Reworking a minibinder for an XdhC/CoxF family protein, one round at a time

The target is an XdhC/CoxF family protein from Alphaproteobacteria, and the sequence used here may be just one domain of it.

Target sequence: MVESADGTQLFLTVSVPPPRLVLIGAVHISQALVPMAQIAGFDVVVIDPRTAFATPERFPGGTLLAEWPEDVQDQVALDPYTAVAALTHDPKIDDAPLRAALAAGCFYVGALGSRKTHARRRERLLEAGVSAADFERLDAPIGADIGAASPAEIAVAVLANVIRALRKGPETAS

The binder is a minibinder of 75 residues.

Starting design: MKRFEYEIEMRYFDREEILEIVKKIVEKIAKKYPRSNIFVDVIISREKIKKGSSPSWPYGYKVKIIVTVEPIKNQ

Predicted starting complex, target first:
């Protein structure tokens, strides 16, 4: 309740939609992560141009876009209420959406890969114009450090960090 | 008791833009109905929209703003 100088009282209620999770890569990790994230209250989209991976049988329920990420950027419309996880490990697929997610201020940006792969990613993204500060926002290697081994365990680790970023904000994510 | 309903569409979820729109609506209504209790419900949903949408991903945000005004009865 907010009260103005003339005694007028204001009562404001805001109902917001589910946050969005965009997964780059129709991989085994994302097959597990989609239903987990939906249960956790996210709207989920999976993007992968590779038609052998991006099939309706593997991703039922209309979550799948079998397109190059840069070709659907306008349709997906990344924004600060969106989390992005790049899961293909292929820079031709992953790099563009990582740059776009950082530029759009997405609340979470994560990338699959080893520490060595991430060091090479740093070189490519900085050369492409990503600031050092924006690059430091990447969750890479992706996911909470829980010793995850299976694709499903990695999905849990990713979702944990997505939730942490949503609830605790960027300051606690670093 | 008066009730006003507003609906806008936006491609991106922008909290500051939504709050600014709500502020302008409330200021206009508060000027017209002084000494009132004002109840504002803002309902944001991800839905198919026409503004700024594309055929392959026609989603955006509908922002429904419901303002209910009632006079303060006793001094």
């Amino acid at each position: 309740m907010v009260e103005s100088a003339d005694g007028t009282q204001l009562f404001l209620t805001v109902s917001v939609p589910p946050p969005r999770l965009v997964l780059i890569g129709a991989v085994h990790i994302s097959q597990a992560l989609v239903p987990m994230a939906q249960i956790a209250g996210f709207d989920v989209v999976v993007i992968d141009p590779r038609t052998a991976f991006a099939t309706p049988e593997r991703f039922p329920g209309g979550t799948l876009l079998a397109e190059w990420p840069e070709d659907v950027q306008d349709q997906v419309a990344l924004d600060p209420y969106t989390a992005v996880a790049a899961l293909t490990h292929d820079p031709k697929i992953d790099d563009a959406p990582l740059r776009a997610a950082l530029a759009a201020g997405c609340f979470y940006v994560g990338a699959l890969g080893s520490r060595k792969t991430h060091a090479r990613r740093r070189e490519r993204l900085l050369e492409a114009g990503v600031s050092a500060a924006d690059f430091e926002r990447l969750d890479a290697p992706i996911g909470a450090d829980i010793g995850a081994a299976s694709p499903a365990e990695i999905a849990v680790a990713v979702l944990a960090n997505v939730i942490r970023a949503l609830r605790k904000g960027p300051e606690t994510a670093s | 008791m008066k009730r006003f309903e507003y609906e806008i569409e936006m491609r991106y979820f922008d909290r500051e833009e939504i709050l600014e729109i709500v502020k302008k609506i409330v200021e206009k209504i508060a000027k017209k109905y002084p000494r009132s209790n004002i109840f504002v419900d803002v309902i944001i949903s991800r839905e198919k929209i026409k503004k700024g949408s594309s055929p392959s991903w026609p989603y955006g945000y509908k922002v429904k703003i419901i303002v209910t005004v009632e006079p303060i009865k006793n001094q």

Every structure and every verdict on binding below comes from computer prediction; nothing was measured in a laboratory.

The site on the target has three parts. The first is a strand running from Thr8 to Ser15, rich in hydrophobic side chains such as Leu10, Phe11, Leu12 and Val14. The second is the loop that follows it, Val16 to Pro19, with Arg20 just beyond and Asp43 nearby. The third is a separate loop from Gln73 to Tyr81, which carries two acidic residues, Asp74 and Asp79.

The starting binder laid its second strand, roughly Ser36 to Arg46, alongside the target strand, and the two backbones hydrogen-bonded to each other. Val26, on a helix, packed on the target's Leu10. The binder's loop residues Arg11, Tyr12 and Phe13 reached the Gln73–Tyr81 loop, and Tyr61 touched both Pro17 and Asp79. In each round, a few residues were swapped in the best design so far, called the template here. A swap set was carried forward only if the new design was predicted to beat the template.

The first round combined Tyr12Asn and Pro34Asp, both in binder loops. The pair was predicted to be tolerated, with no real change in affinity, so the template stayed as it was. Tyr12 had packed on the target's Ala77 and Asp79, while Asn12 rested on Pro80 instead. Asp34 sat close to the target's Asp6, a meeting of like charges. Since Asn is smaller than Tyr but still polar, it may have been an acceptable neighbor for this partly polar loop.

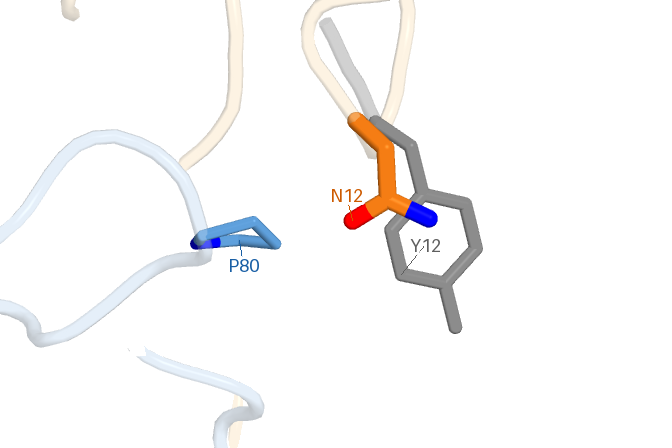
Close-up of Tyr12Asn near the target's Pro80, with the old side chain in gray, the new one in orange and the target in blue. Throughout, dashed lines are the polar contacts of just the one model drawn; the text counts only contacts that most of the models share.

Next came Tyr59Asp, in a loop, with Ile72Leu, near the binder's C-terminus. This design was predicted to bind more tightly than the template, and both swaps were carried forward. Tyr59 had made no lasting contact with the target, and Asp59 only grazed Asp74 and Gln75. Residue 72 moved its packing from the target's Gly7 to Thr8. These are small changes, and an acid beside Asp74 is not an obvious gain, so the contacts don't explain the improvement.

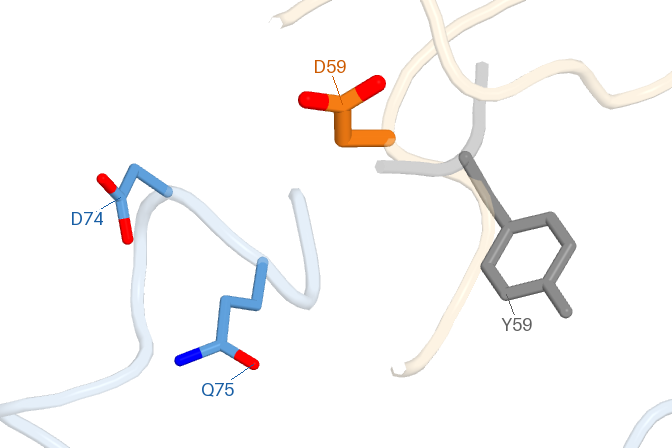
Close-up of Tyr59Asp near the target's Asp74 and Gln75.

Phe13Asn, in the loop facing the target's second loop, was then paired with Trp57Arg, on the binder's fourth strand. The modelled interface deteriorated badly, and the template was kept. Phe13 had packed on the target's Tyr81. Asn13 still touched that residue, but without an aromatic ring. Trp57 had no steady contact with the target in this template, and neither did Arg57. New polar contacts appeared elsewhere, from Arg15 to Tyr81 and from Arg46 to Asp79, yet they did not rescue the prediction. Losing the ring against Tyr81 is a plausible cause, though the two swaps were not tested apart.

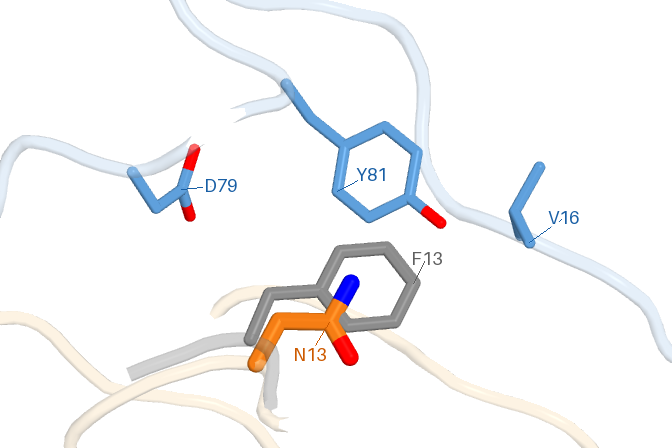
Close-up of Phe13Asn near the target's Val16, Asp79 and Tyr81.

Asp41His, on the binder's second strand, was tried with Trp57Leu. Predicted affinity was essentially unchanged, so neither swap was kept. Asp41 had only brushed the target's Thr13, whereas His41 packed on it and hydrogen-bonded to Ser15. Leu57 settled against the target's Val45 and Leu65, a sensible place for a greasy side chain. The contacts look richer than before, and they don't show why the prediction failed to improve.

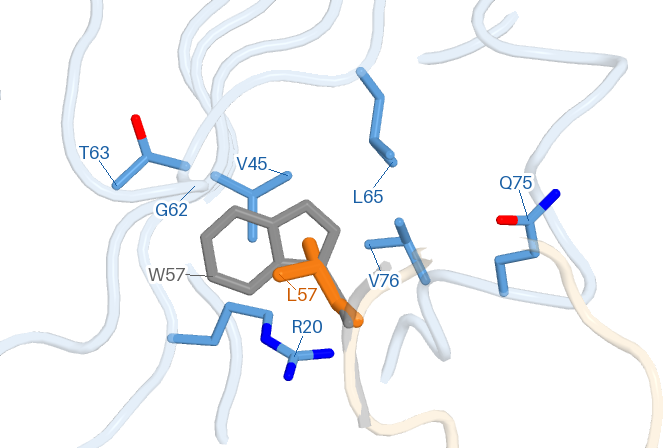
Close-up of Trp57Leu near the target's Arg20, Val45, Gly62, Thr63, Leu65, Gln75 and Val76.

The following round joined Val26Ile, on the first helix, to Arg35Leu, in a loop. By the model, the new design was neither more nor less likely to bind, and the template stood. Ile26 packed on the target's Leu10 just as Val26 had, and residue 35 grazed Thr8 both before and after. Val and Ile are both branched and hydrophobic, which probably explains why Leu10 accepted either.

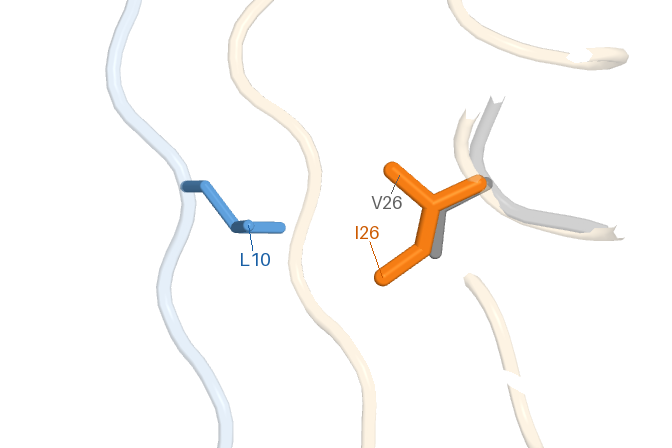
Close-up of Val26Ile near the target's Leu10.

Three neighbors on the binder's second strand were swapped together: Ser36Asn, Asn37Thr and Val40Leu. The result was predicted to be severely damaging, and all three were dropped. In the template, Ser36 lightly touched the target's Thr8 and Gln9, and the side chain of Asn37 hydrogen-bonded to the backbone of Gln9. Val40 paired through its backbone with Phe11 and Thr13 and packed on Leu12. The model could not place the new version reliably, so its contacts can't be read. Thr is shorter than Asn and Leu is bulkier than Val, so either could have disturbed this tightly paired stretch, but the round can't say which mattered.

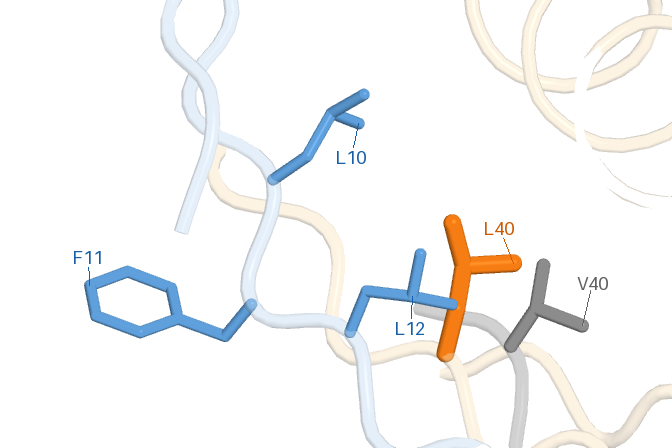
Close-up of Val40Leu near the target's Leu10, Phe11 and Leu12.

Arg46Leu, at the end of the second strand, came with Ser54Glu, on the fourth. Predicted affinity fell sharply, and the template was unchanged. Arg46 had formed a salt bridge with the target's Asp43, and its side chain had also hydrogen-bonded to the backbone of Pro18. It did this despite lying against the target's Arg20, which carries the same charge. Ser54 had no lasting contact with the target. No dependable pose came back for the variant, but Leu has no charge with which to answer Asp43, and that loss is the likelier culprit.

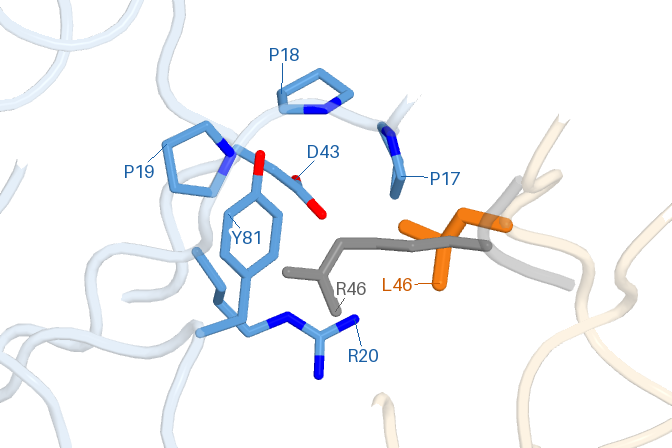
Close-up of Arg46Leu near the target's Pro17, Pro18, Pro19, Arg20, Asp43 and Tyr81.

The second strand was changed again with Val40Phe and Ile44Arg. The design was predicted to bind far more weakly, and neither swap was kept. Val40 had packed on the target's Leu12, and Ile44 on Val16 and Pro17, while the backbones of both paired with the target strand. The model again gave no trustworthy placement. Ile44Arg put a charged side chain where a hydrophobic one had met Val16 and Pro17, which may have cost much of the fit. The larger Phe40 may have contributed as well.

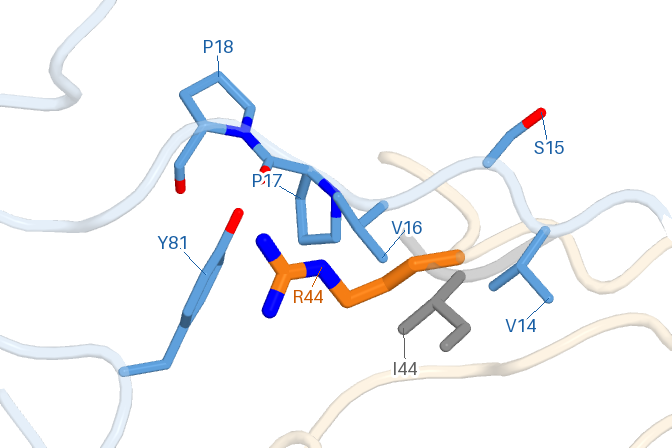
Close-up of Ile44Arg near the target's Val14, Ser15, Val16, Pro17, Pro18 and Tyr81.

Arg15Trp, on the first helix, was combined with Ser56Lys, on the fourth strand. The modelled interface improved, and both swaps joined the template. Neither original residue had a steady contact with the target. Trp15 packed on Val14 and Val16, while Lys56 lay against Gly62 and its side chain hydrogen-bonded to the backbone of Leu64. A large hydrophobic ring suits a pair of valines, so Trp15 probably helped, though Lys56 may deserve some of the credit.

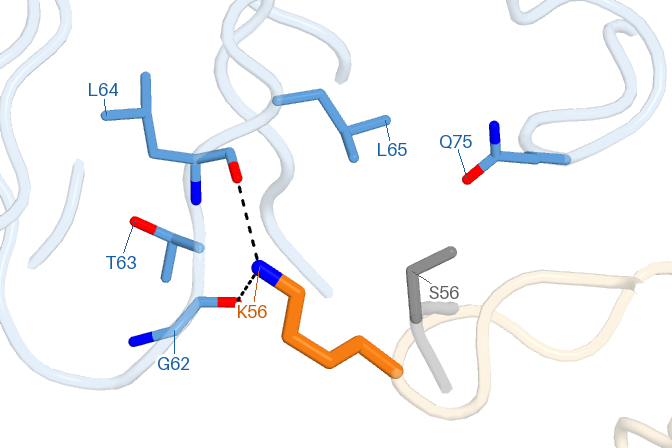
Close-up of Ser56Lys near the target's Gly62, Thr63, Leu64, Leu65 and Gln75.

Arg11Glu, in the loop before the first helix, was tried with Trp57Arg. This pair was predicted to bind more weakly, and the template was retained. The side chain of Arg11 had hydrogen-bonded to the backbone of the target's Asp74, and Glu11 made no steady contact. Trp57, which in this template packed across Val45 and the stretch from Gly62 to Leu65, gave way to an Arg that touched nothing lastingly. Contacts from Tyr12 to Ala77 and from Trp15 to Val16 disappeared too. Placing a negative charge near Asp74 is one likely problem, and the lost Trp packing is another.

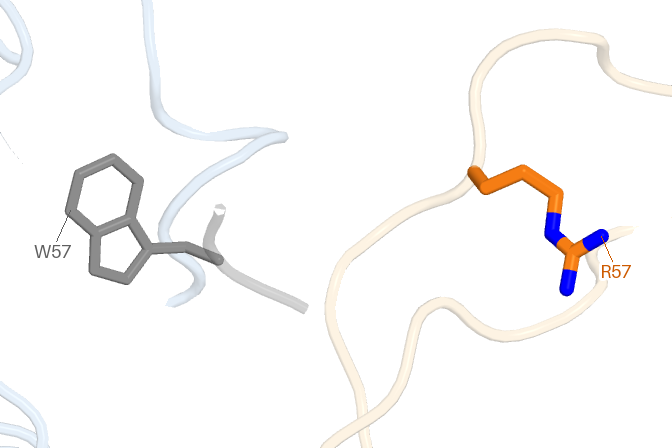
Close-up of Trp57Arg, with no target residue near enough to be drawn.

Tyr12Asp was then paired with Ile43Leu, on the second strand. The design was less likely to bind, by the model, and the template did not change. Tyr12 had packed on the target's Ala77 and Asp79, but Asp12 kept only Asp79, whose charge matches its own. Residue 43 grazed Ser15 in both versions. Repulsion between the two acids is a reasonable explanation, and it fits with neutral Asn having been tolerated at the same position.

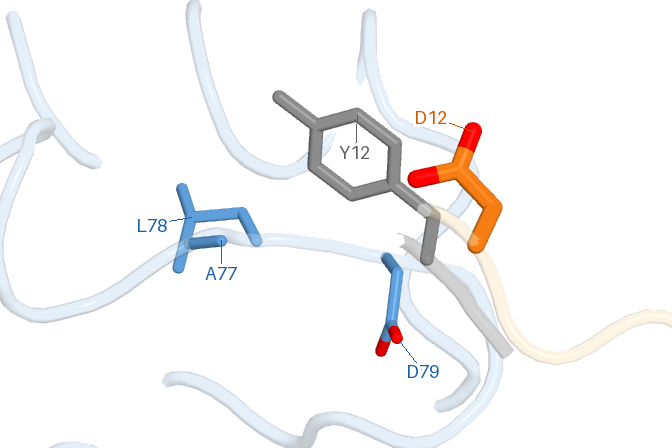
Close-up of Tyr12Asp near the target's Ala77, Leu78 and Asp79.

Two second-strand residues changed in the next round, through Phe39Leu and Arg46Met. Together they were predicted to be highly damaging, and both were discarded. Phe39 had packed on the target's Phe11. Arg46 had held its salt bridge with Asp43 and its side-chain hydrogen bond to the backbone of Pro18. No reliable pose emerged for the new design. Met is long and flexible like Arg but has no charge, so length alone was probably not enough at position 46. The loss of an aromatic ring facing Phe11 could also have played a part.

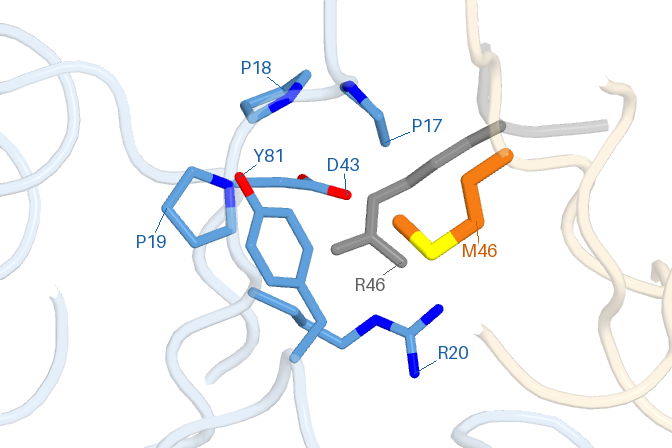
Close-up of Arg46Met near the target's Pro17, Pro18, Pro19, Arg20, Asp43 and Tyr81.

Three swaps came together next: Glu17Lys on the first helix, Arg35Asn in a loop and Lys48Glu in another loop. The combination was predicted to be advantageous, and all three were carried forward. Residues 17 and 48 had no steady contact with the target before or after. Arg35 had grazed Asp6 and Thr8, and Asn35 grazed only Thr8. Trp15 even lost its contact with Val16. Nothing at the interface accounts for the gain, and the round doesn't show which swap mattered.

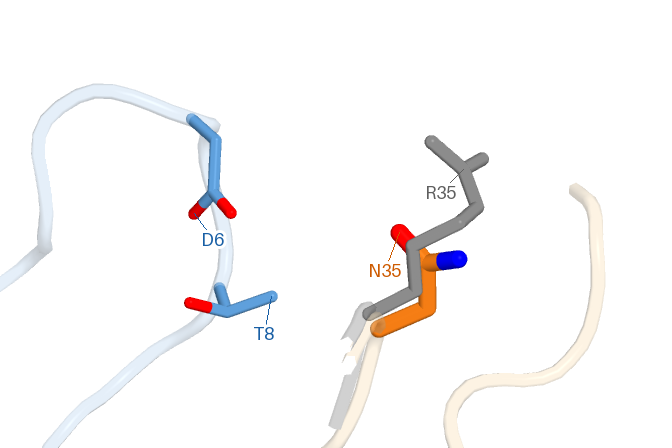
Close-up of Arg35Asn near the target's Asp6 and Thr8.

Tyr12Met was joined by Ile49Val, on the third strand, and Pro58Val, in a loop. Predicted affinity held level, so the template remained in place. Met12 kept its packing on the target's Asp79 and exchanged Ala77 for Ala104. Residue 49 touched nothing steadily in either form, and residue 58 packed on Asp74 in both. Elsewhere, Lys51 formed a salt bridge with Asp74, and Asp59 paired with Asp74 through its backbone and packed on Ala77. Uncharged Met avoids the clash with Asp79 that Asp12 had faced, which may be why it was accepted.

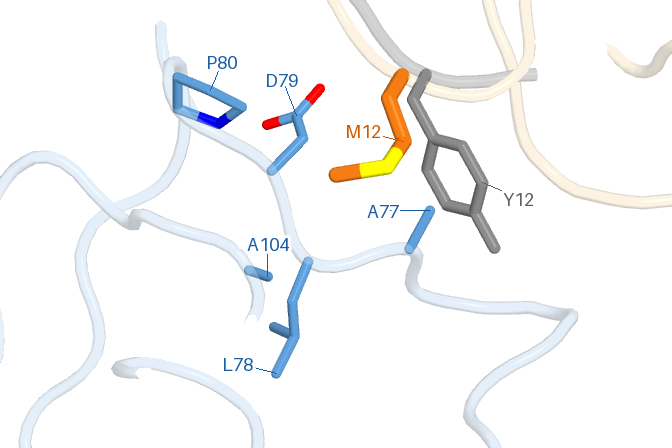
Close-up of Tyr12Met near the target's Ala77, Leu78, Asp79, Pro80 and Ala104.

Ile44Ser, on the second strand, was tried with Leu72Val, near the C-terminus. The modelled interface deteriorated severely, and the template was kept. Ile44 had packed on the target's Val16 and Pro17, and Leu72 had only grazed Thr8. The model found no dependable position for the variant. Ser is small and polar, so it could not fill the hydrophobic space that Ile had occupied, and this is the more likely cause.

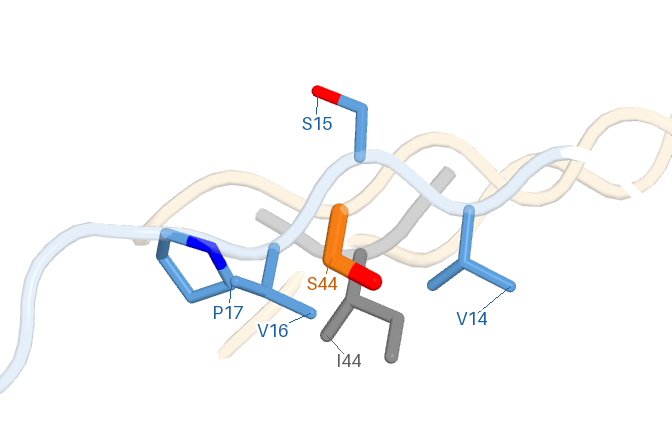
Close-up of Ile44Ser near the target's Val14, Ser15, Val16 and Pro17.

Ile43Tyr, on the second strand, was paired with Tyr61Phe, on the fifth. Predicted affinity fell a long way, and neither swap was adopted. Tyr43 packed on the target's Ser15, where Ile43 had merely grazed it. Phe61 still packed on Pro17 and added Tyr81, but it lost the hydrogen bond to Asp79, because Phe has no hydroxyl group. The surroundings shifted as well: Phe13 lost its backbone hydrogen bond to Asp79, and Arg46 bridged to Asp79 and exchanged the backbone of Pro18 for that of Tyr81. The missing hydroxyl may have started this, but the bulkier Tyr43 could equally be responsible.

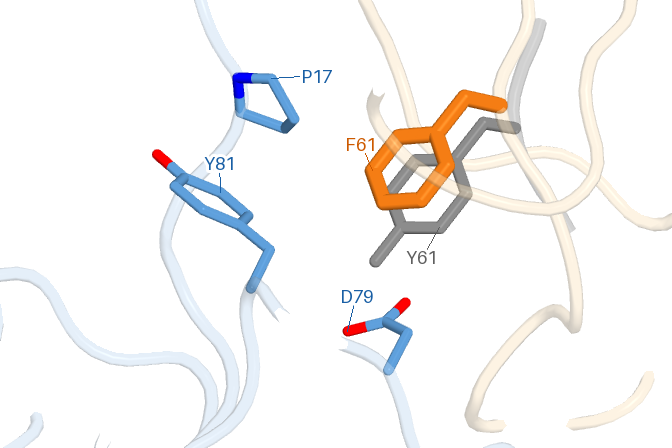
Close-up of Tyr61Phe near the target's Pro17, Asp79 and Tyr81.

The best design overall was therefore the template carrying Tyr59Asp, Ile72Leu, Arg15Trp, Ser56Lys, Glu17Lys, Arg35Asn and Lys48Glu. It was predicted to bind far more tightly than the starting design, with a confidently modelled interface. In that model, Arg11 formed a salt bridge with the target's Asp74, and Asp59 formed one with Arg20.

Final design: MKRFEYEIEMRYFDWEKILEIVKKIVEKIAKKYPNSNIFVDVIISREEIKKGSSPKWPDGYKVKIIVTVEPLKNQ

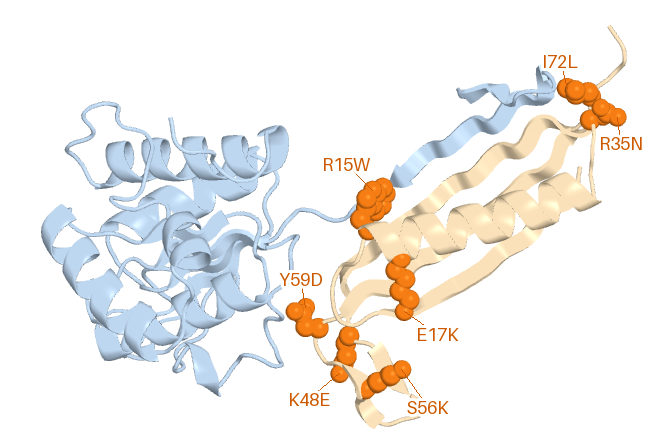
The whole final complex, with the target in pale blue, the binder in pale orange and the side chains that differ from the start as orange spheres.

What does this target want from a binder? The predictions favor a strand laid along Thr8 to Ser15, with side chains matched to each neighbor. Position 44 needs a hydrophobic residue such as Ile against Val16 and Pro17, since both Arg and Ser came with steep predicted losses. Position 40 seems to want a compact Val beside Leu12, because sets containing Leu or Phe there did badly. Phe39, facing Phe11, is best left alone, though its one replacement was tested alongside a change at Arg46. Position 46 calls for a positive charge to meet Asp43, as the sets with Leu or Met both failed. On the helix, Val or Ile at 26 suits Leu10, and a Trp at 15 probably adds useful packing on Val14.

Around the second loop, charge is the main concern. The predictions favor Arg at 11 near Asp74, and at 12 they favor Tyr, Asn or Met over an acid, which would face Asp79. An aromatic ring at 13 against Tyr81 and a Tyr at 61, able to reach both Pro17 and Asp79, look worth keeping. Position 57 accepted Leu, while both sets with Arg there lost ground. Most of these swaps were tested in company, so the advice is firmest where different replacements at one position failed alike, and weaker where a single set is the only evidence.